A binder for this site had to cover a long, oily strip of helix while living with the charges along its edges. The target was the antitoxin VapB from Brevundimonas, where leucine, valine, isoleucine and aromatic side chains lay among arginines and acidic residues, with a loop linking the helical stretches.

Target sequence: MALNIKNPDVDRLARRAAELRETGVTEAVRAALERDVSELEKAREAREAELRSEVARIQQRFAALPMKDTRSTKEIRDALWHDVLDSH

The starting design was an 81-residue, three-helix minibinder: MSELQREYMELDREHEALLEKIERLAEEEGIPVSEEQIERLVSLLRRMLSVVENMPEEDAYPYRQMLIESAEEVKEVISSQ

In silico complex, binder last:
Amino acid sequence: MALNIKNPDVDRLARRAAELRETGVTEAVRAALERDVSELEKAREAREAELRSEVARIQQRFAALPMKDTRSTKEIRDALWHDVLDSH
Amino acid sequence: MSELQREYMELDREHEALLEKIERLAEEEGIPVSEEQIERLVSLLRRMLSVVENMPEEDAYPYRQMLIESAEEVKEVISSQ
């Protein structure tokens, strides 16, 4: 299956990239897309690492507190929801 | 129940619903979690943290326990990618 792109702006950019790279048009497009995909993947991975770090910091805010309640989190949540429904 | 306690439980409901949606899409449709969904989960955690931090100490303990677990669940979602 092959891409067929009929867009004059894409054609112009592909030819210009080929001129600057001193390659054929197909190779210039391949190389440019490979770089762009790599950069996009790196940016996504960096963002995910930032989010993971933020979640860890939130959890660590309470790491020194002893867990005294023997109920599961589900049991705690269910009890508190009961209190919400009973509130006016 | 105080306004802060109610606000936390509303955020918790939203957080749990999003986690359930993510699990259902992955298990039933094979659709992986999106970056937008992860960002929404983290945004909800930040808001829940802010609410808990403003609670009187005597009220806060069970909410801290829930928040720790909610944060662990989000870590697991991020790791599942």

All structures were models, and every effect on binding was predicted from those modelled interfaces rather than measured. A script chose the mutations, all in the binder. Each mutant was built on and compared with the reference, the best design up to that point, which was initially the starting design.

Leu49Gln + Lys75Arg left predicted binding about the same, and was not kept. In binder helix 2, Leu49 had packed on the target's Ile58 and Phe62, whereas glutamine reached only Ile58. In helix 3, Arg75 still lay against the target's Val55 but lacked the lysine's hydrogen bond to Gln59. These losses were apparently tolerable.

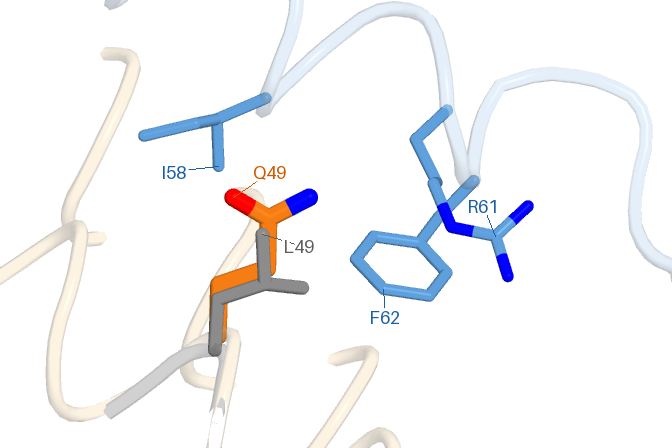
Leu49Gln beside target Ile58, Arg61 and Phe62, with the old side chain gray, the new one orange and target residues blue. In every panel, a dashed line is a polar contact in that particular model; the text follows the consensus of the predictions, so the two can differ.

Val42Leu + Glu53Arg + Glu72Leu was predicted to weaken binding greatly, and the complex could not be modelled reliably. The binder's Val42 had rested on target Leu51, Glu54 and Val55, Glu53 had formed a salt bridge with target Arg61, and Glu72 a hydrogen bond with target Gln59. Facing arginine with arginine and removing a hydrogen-bonding group were both plausible costs.

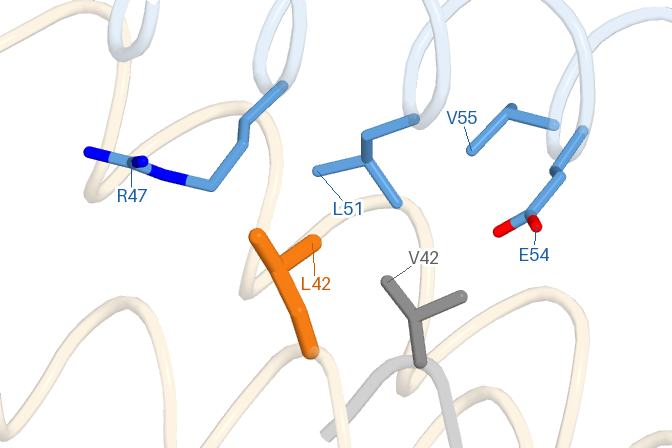
Val42Leu with target Arg47, Leu51, Glu54 and Val55.

With Ala71Leu + Glu72Gln, predicted binding was far weaker, again without a dependable placement of the binder. Both original helix 3 residues had met the target's Gln59, alanine by packing and glutamate by hydrogen bonding. Glutamine could in principle make such a bond, so crowding by the larger leucine seemed the likelier problem.

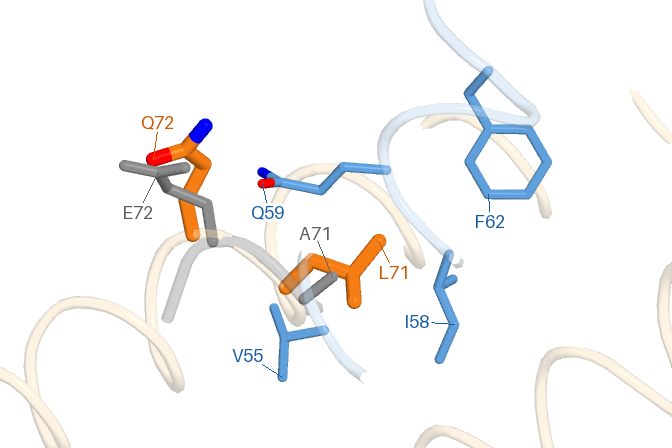
Ala71Leu + Glu72Gln with target Val55, Ile58, Gln59 and Phe62.

Glu39Gln + Glu72Lys was predicted to weaken binding. Neutralizing binder position 39 in helix 2 removed its salt bridge to the target's Arg47, although the binder's Glu35 picked up that partner. Lys72 only grazed the target's Gln59, which also lost its hydrogen bond from the backbone of binder Ile68. Polar pairing thus suffered at both mutated sites.

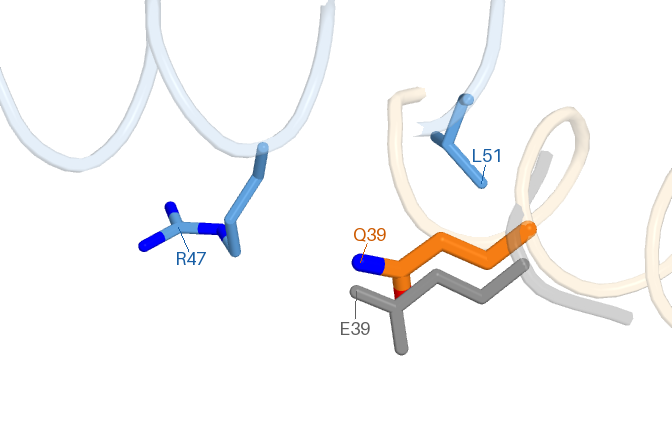
Glu39Gln near target Arg47 and Leu51.

Predicted binding was also weaker for Glu39Asp + Arg46Gln + Gln81Phe. Asp39 preserved the salt bridge to target Arg47, while Gln46 reduced a salt bridge with target Glu54 to a hydrogen bond. At the binder's C terminus, Phe81 packed on target Arg44 and Glu48, which glutamine had hardly reached, and bonded to Arg44 through its backbone. These gains evidently did not offset the losses, which included the packing of binder Val42 on target Val55.

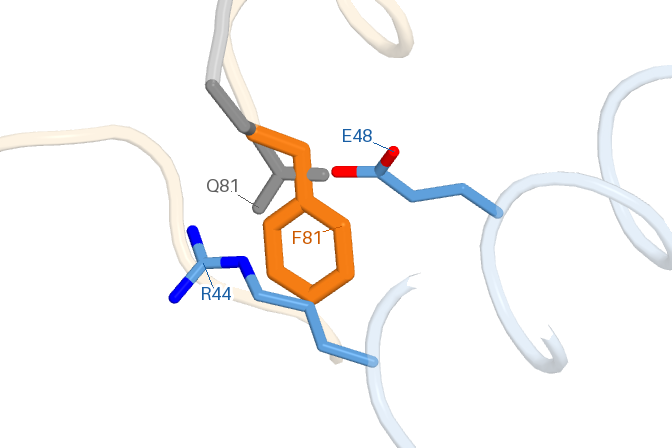
Gln81Phe with target Arg44 and Glu48, the old binder overlaid on the new pose.

Tyr61Asp + Glu72Gln + Glu76Lys made no appreciable difference to predicted binding, so the reference stayed. Asp61, in helix 3, kept the tyrosine's contact with target Lys68 and added hydrogen bonds to the backbone of Lys68 and Asp69, while helix 2 lost some packing. Binder position 76 had no lasting contact either way. Gln72 retained the bond to target Gln59, strengthening the suspicion that Ala71Leu had caused the earlier collapse.

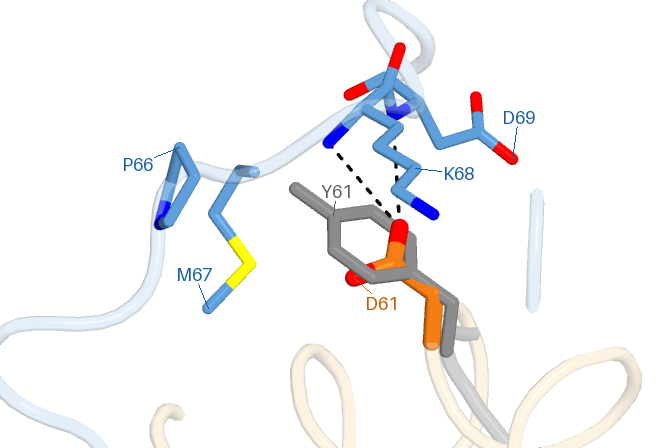
Tyr61Asp beside target Pro66, Met67, Lys68 and Asp69.

Met1Arg + Ala71Arg was predicted to weaken binding severely, and yielded no trustworthy complex. The binder's N-terminal methionine had lain on target Asp83 and Val84, and Ala71 against target Gln59. A bulky residue at position 71 had again accompanied a lost pose, suggesting little room there, although Met1Arg could have contributed.

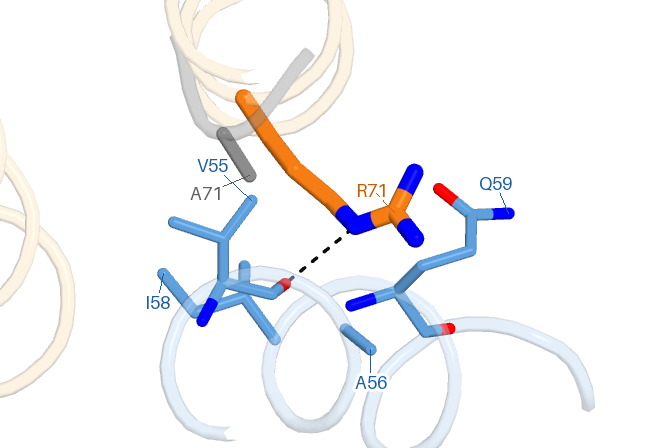
Ala71Arg with target Val55, Ala56, Ile58 and Gln59.

For Val42Leu + Glu53Val + Glu69Tyr, predicted binding was weaker. Leu42 held on to the target's Leu51 but lost Glu54 and Val55, so a larger side chain covered less. Val53 could not replace the salt bridge to target Arg61, and Tyr69 in helix 3 simply packed on target Thr73 as glutamate had. The losses in helix 2 offered the readiest explanation.

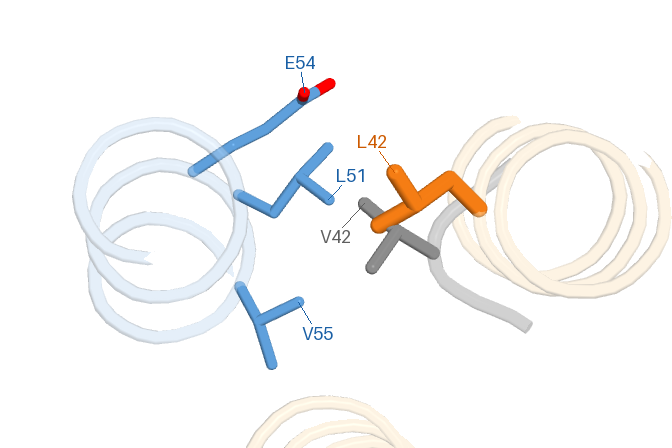
Val42Leu against target Leu51, Glu54 and Val55.

Arg13Phe + Met66Gln + Ile78Glu was predicted to weaken binding. Phe13 in helix 1 packed on the target's Trp81, as arginine had. In helix 3, Met66 had nestled among target Thr73, Ile76, Arg77 and Leu80, all of which glutamine merely brushed. Glu78 hydrogen-bonded to the backbone of target Arg52 but gave up the isoleucine's packing on Leu51. Putting polar groups on these greasy patches probably carried the cost.

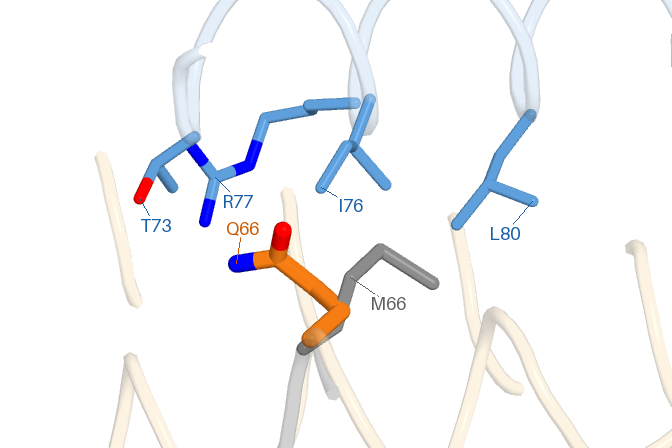
Met66Gln among target Thr73, Ile76, Arg77 and Leu80.

Glu35Leu + Val42Tyr + Arg46His was predicted to strengthen binding, and became the reference. In helix 2, Leu35 packed on the target's Arg44 and Arg47, which glutamate had scarcely touched; the long stems of arginines can serve as a hydrophobic surface. Tyr42 spanned target Leu51, Glu54 and Val55, as valine had, but with a broad ring. The binder's Val33 backbone and Gln81 also gained hydrogen bonds to target Arg44. His46 lost the salt bridge to target Glu54, so the benefit more plausibly came from the other two mutations.

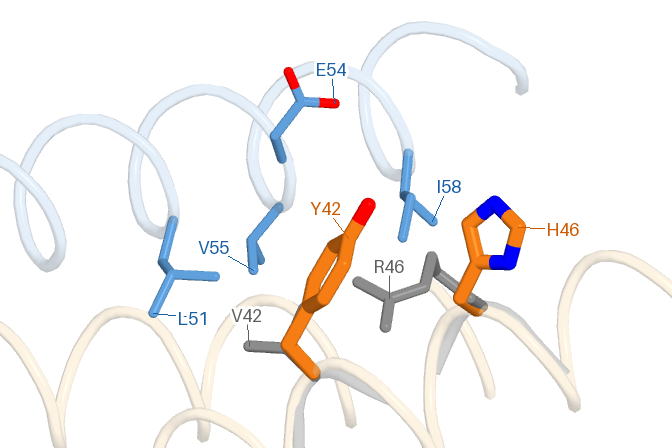
Val42Tyr + Arg46His with target Leu51, Glu54, Val55 and Ile58.

With Glu39Lys + Tyr42Phe, predicted binding was much weaker and the binder's position became uncertain. Glu39 had paired with the target's Arg47 and packed on Leu51, so lysine would have turned attraction into repulsion. Phenylalanine removed only the hydroxyl from the ring lying over target Leu51, Glu54 and Val55. The charge reversal was the stronger suspect, though it was not tested alone.

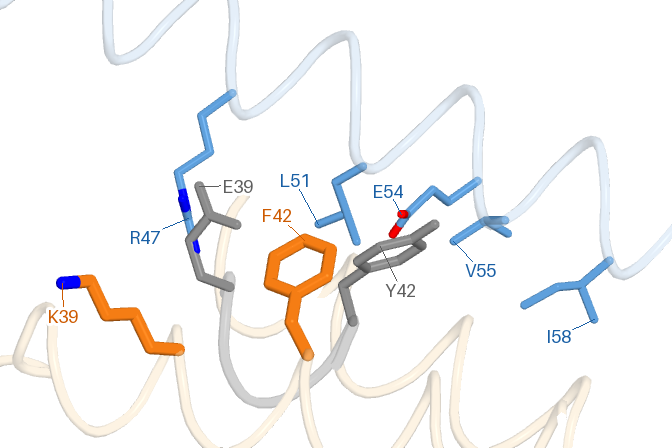
Glu39Lys + Tyr42Phe with target Arg47, Leu51, Glu54, Val55 and Ile58.

His46Arg + Ala60Ile gave stronger predicted binding and was carried forward as the new reference. The restored Arg46, like histidine, only skimmed the target's Ile58 and did not recover its salt bridge. In helix 3, Ile60 reached the target's loop residue Leu65, where alanine had made no consistent contact. That hydrophobic pairing was a plausible source of the gain, but distant contacts changed too: the binder's Gln5 and Arg6 now hydrogen-bonded to the backbone of target Leu80 and Val84, respectively.

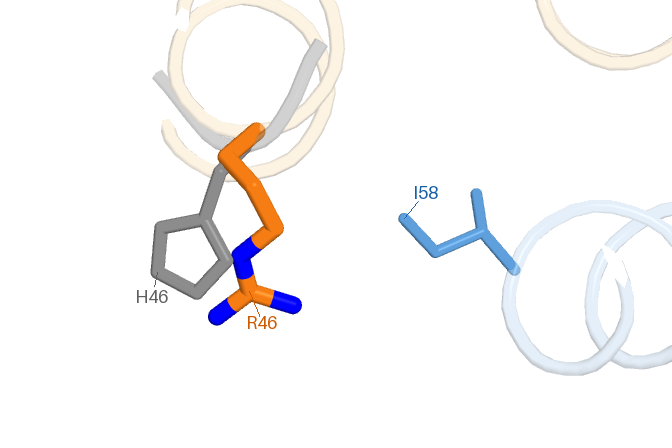
His46Arg near target Ile58.

Arg13Lys + Ala71Asp was predicted to weaken binding sharply. Lys13 lost the arginine's packing on the target's Trp81, and those backbone bonds from binder Gln5 and Arg6 disappeared. Asp71 hydrogen-bonded to target Gln59 but also sat against Phe62, where a partly buried charge could be costly. Like leucine and arginine, it was also larger than the alanine it replaced.

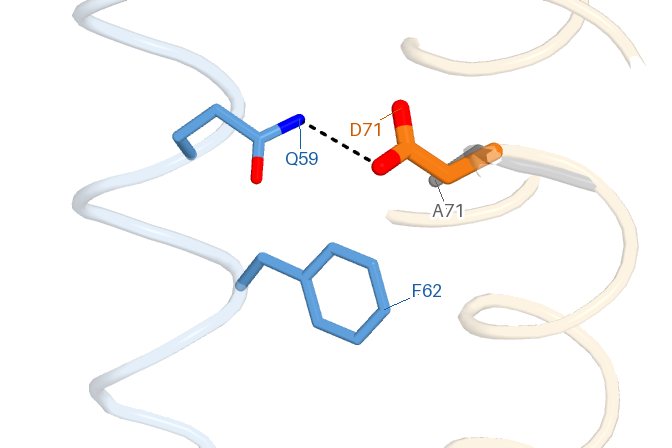
Ala71Asp with target Gln59 and Phe62, the old binder overlaid on the new pose.

Predicted binding was far weaker for Met9Phe + Glu39Asp. In helix 1, Met9 had stretched across the target's Arg77, Leu80, Trp81 and Val84; the rigid ring kept only Trp81 and Val84, and the backbone bonds from binder Gln5 and Arg6 were again lost. Asp39 maintained the salt bridge with target Arg47 but no longer packed on Arg47 or Leu51. Both replacements seemed to fit less closely despite their similar chemistry.

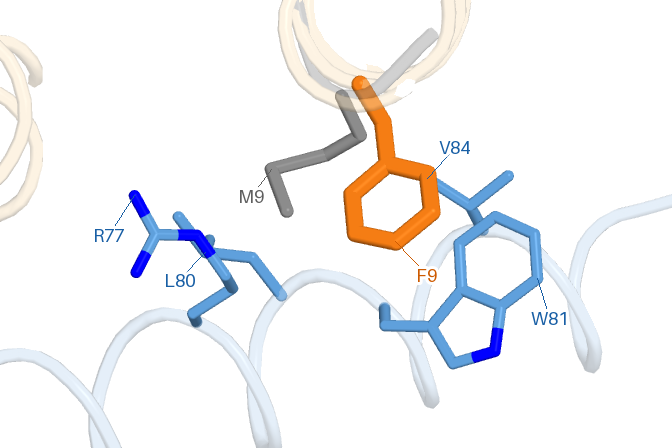
Met9Phe against target Arg77, Leu80, Trp81 and Val84.

Glu53Arg + Met66Phe + Val74Phe was predicted to weaken binding. Arg53 placed a positive charge close to the target's Arg61, where glutamate had formed a salt bridge. The helix 3 rings both extended their contacts, Phe66 to target Thr73 and Phe74 to target Leu51, while binder Ile68 lost its backbone bond to target Gln59. Repulsion was the clearest liability, though the added bulk may also have shifted the fit.

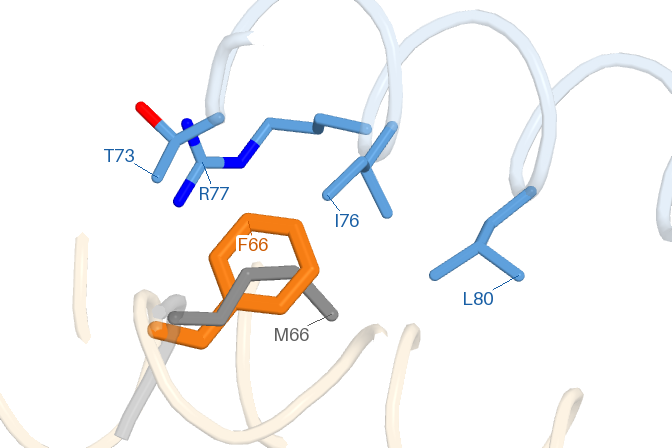
Met66Phe among target Thr73, Ile76, Arg77 and Leu80.

Gln5Met + Met9Leu + Ile78Asp likewise gave weaker predicted binding. Met5 packed on target Val84 in place of the glutamine's packing and backbone bond at Leu80. Leu9 covered target Leu80 and Trp81 but missed Arg77 and Val84. Asp78 gained a salt bridge with target Arg52 at the expense of packing on Glu48, Leu51 and Arg52. As with Glu78, a polar contact appeared to be a poor trade for the isoleucine's coverage.

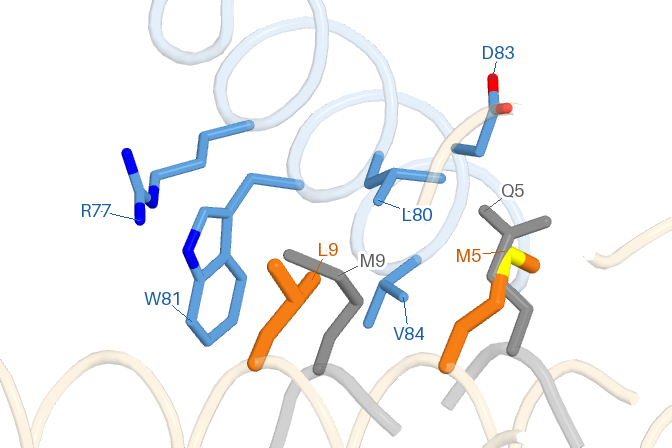
Gln5Met + Met9Leu with target Arg77, Leu80, Trp81, Asp83 and Val84.

Arg6Gln + Ile60Thr + Tyr63Phe was predicted to weaken binding. Arg6 had hydrogen-bonded to the target's Ser87 and Val84 backbone, whereas the shorter glutamine hardly reached Ser87. Thr60 lost contact with target Leu65, and Phe63 in helix 3 kept the tyrosine's packing on target Leu80. The mutant thus gave up contacts that had arrived with the current reference, probably explaining the decline.

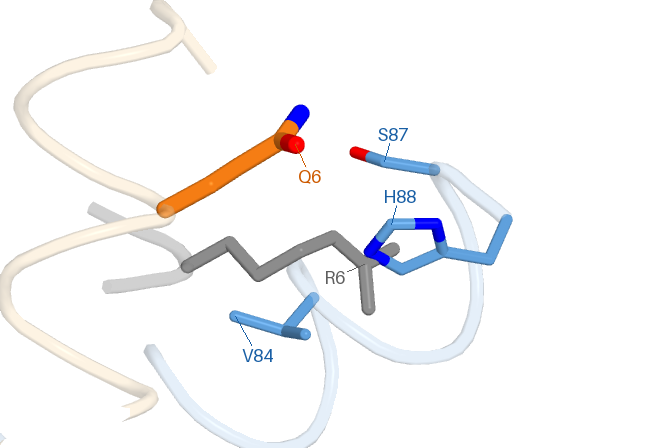
Arg6Gln near target Val84, Ser87 and His88.

For Arg6Ile + Leu35Phe + Ile68Val, predicted binding was weaker. Ile6 could not supply the arginine's hydrogen bonds. Phe35 added target Glu48 to its contacts with Arg44 and Arg47, but binder Val33 lost its backbone bond to Arg44. In helix 3, Val68 retained only target Phe62, losing the packing on Gln59 and Ala63 and the backbone bond to Gln59. The extra aromatic contact apparently could not compensate.

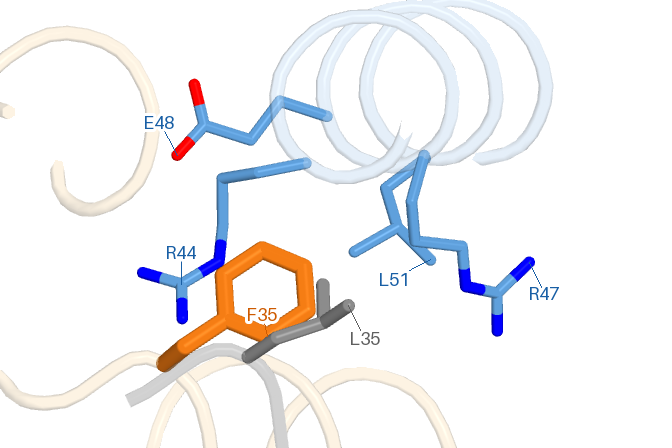
Leu35Phe with target Arg44, Arg47, Glu48 and Leu51.

Val33Asp + Arg64Phe was predicted to weaken binding greatly, leaving no credible model of the complex. Val33, in a binder loop, had bonded to target Arg44 through its backbone. Arg64, in helix 3, had hydrogen-bonded to the backbone of target Phe62, Ala63 and Leu65 while packing on them and on Met67. Phenylalanine could not make those bonds, a likely cause, although the aspartate might also have disturbed the binder's loop.

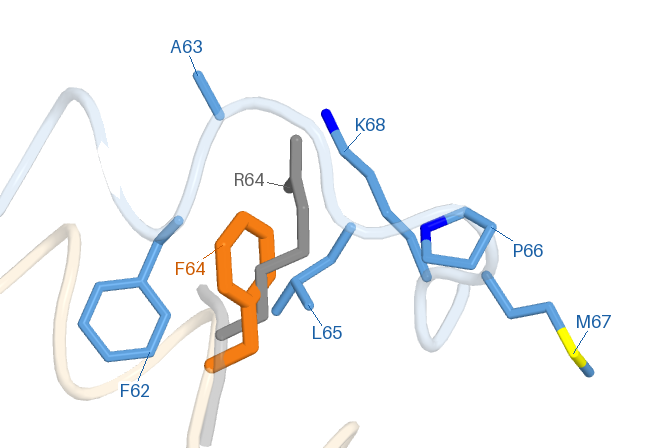
Arg64Phe with target Phe62, Ala63, Leu65, Pro66, Met67 and Lys68.

The best design overall was the reference produced by His46Arg + Ala60Ile. Since position 46 had returned to arginine, it differed from the start only by Glu35Leu + Val42Tyr + Ala60Ile. Its interface was modelled with confidence, and its predicted binding was far stronger than that of the starting design.

Final sequence: MSELQREYMELDREHEALLEKIERLAEEEGIPVSLEQIERLYSLLRRMLSVVENMPEEDIYPYRQMLIESAEEVKEVISSQ

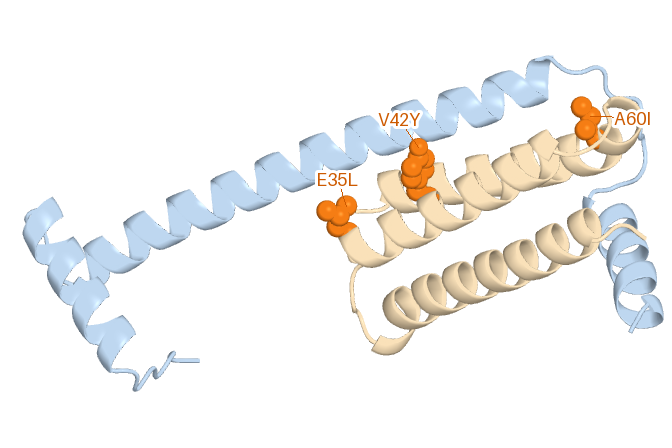
The whole final complex, with the target pale blue, the binder pale orange and side chains that differ from the start as orange spheres.

Because mutations always came in groups, preferences at single positions remained inferences. The predictions favored extending hydrophobic coverage, with binder Leu35 on the target's Arg44 and Arg47, Tyr42 over Leu51, Glu54 and Val55, and Ile60 on Leu65. They also favored keeping flexible methionines at binder positions 9 and 66 around target Leu80, and isoleucines at 68 and 78 against target Phe62 and Leu51, respectively.

Around that packing, the models favored glutamates at binder positions 39 and 53, opposite target Arg47 and Arg61, and glutamate or glutamine at 72 for target Gln59. Arginines suited binder positions 6 and 64, where they bonded to the target's backbone, and 13, against target Trp81. The changes to avoid, by these predictions, were positive charges facing target Arg47 or Arg61, polar replacements for binder Met66 or Ile78, and anything larger than alanine at binder position 71.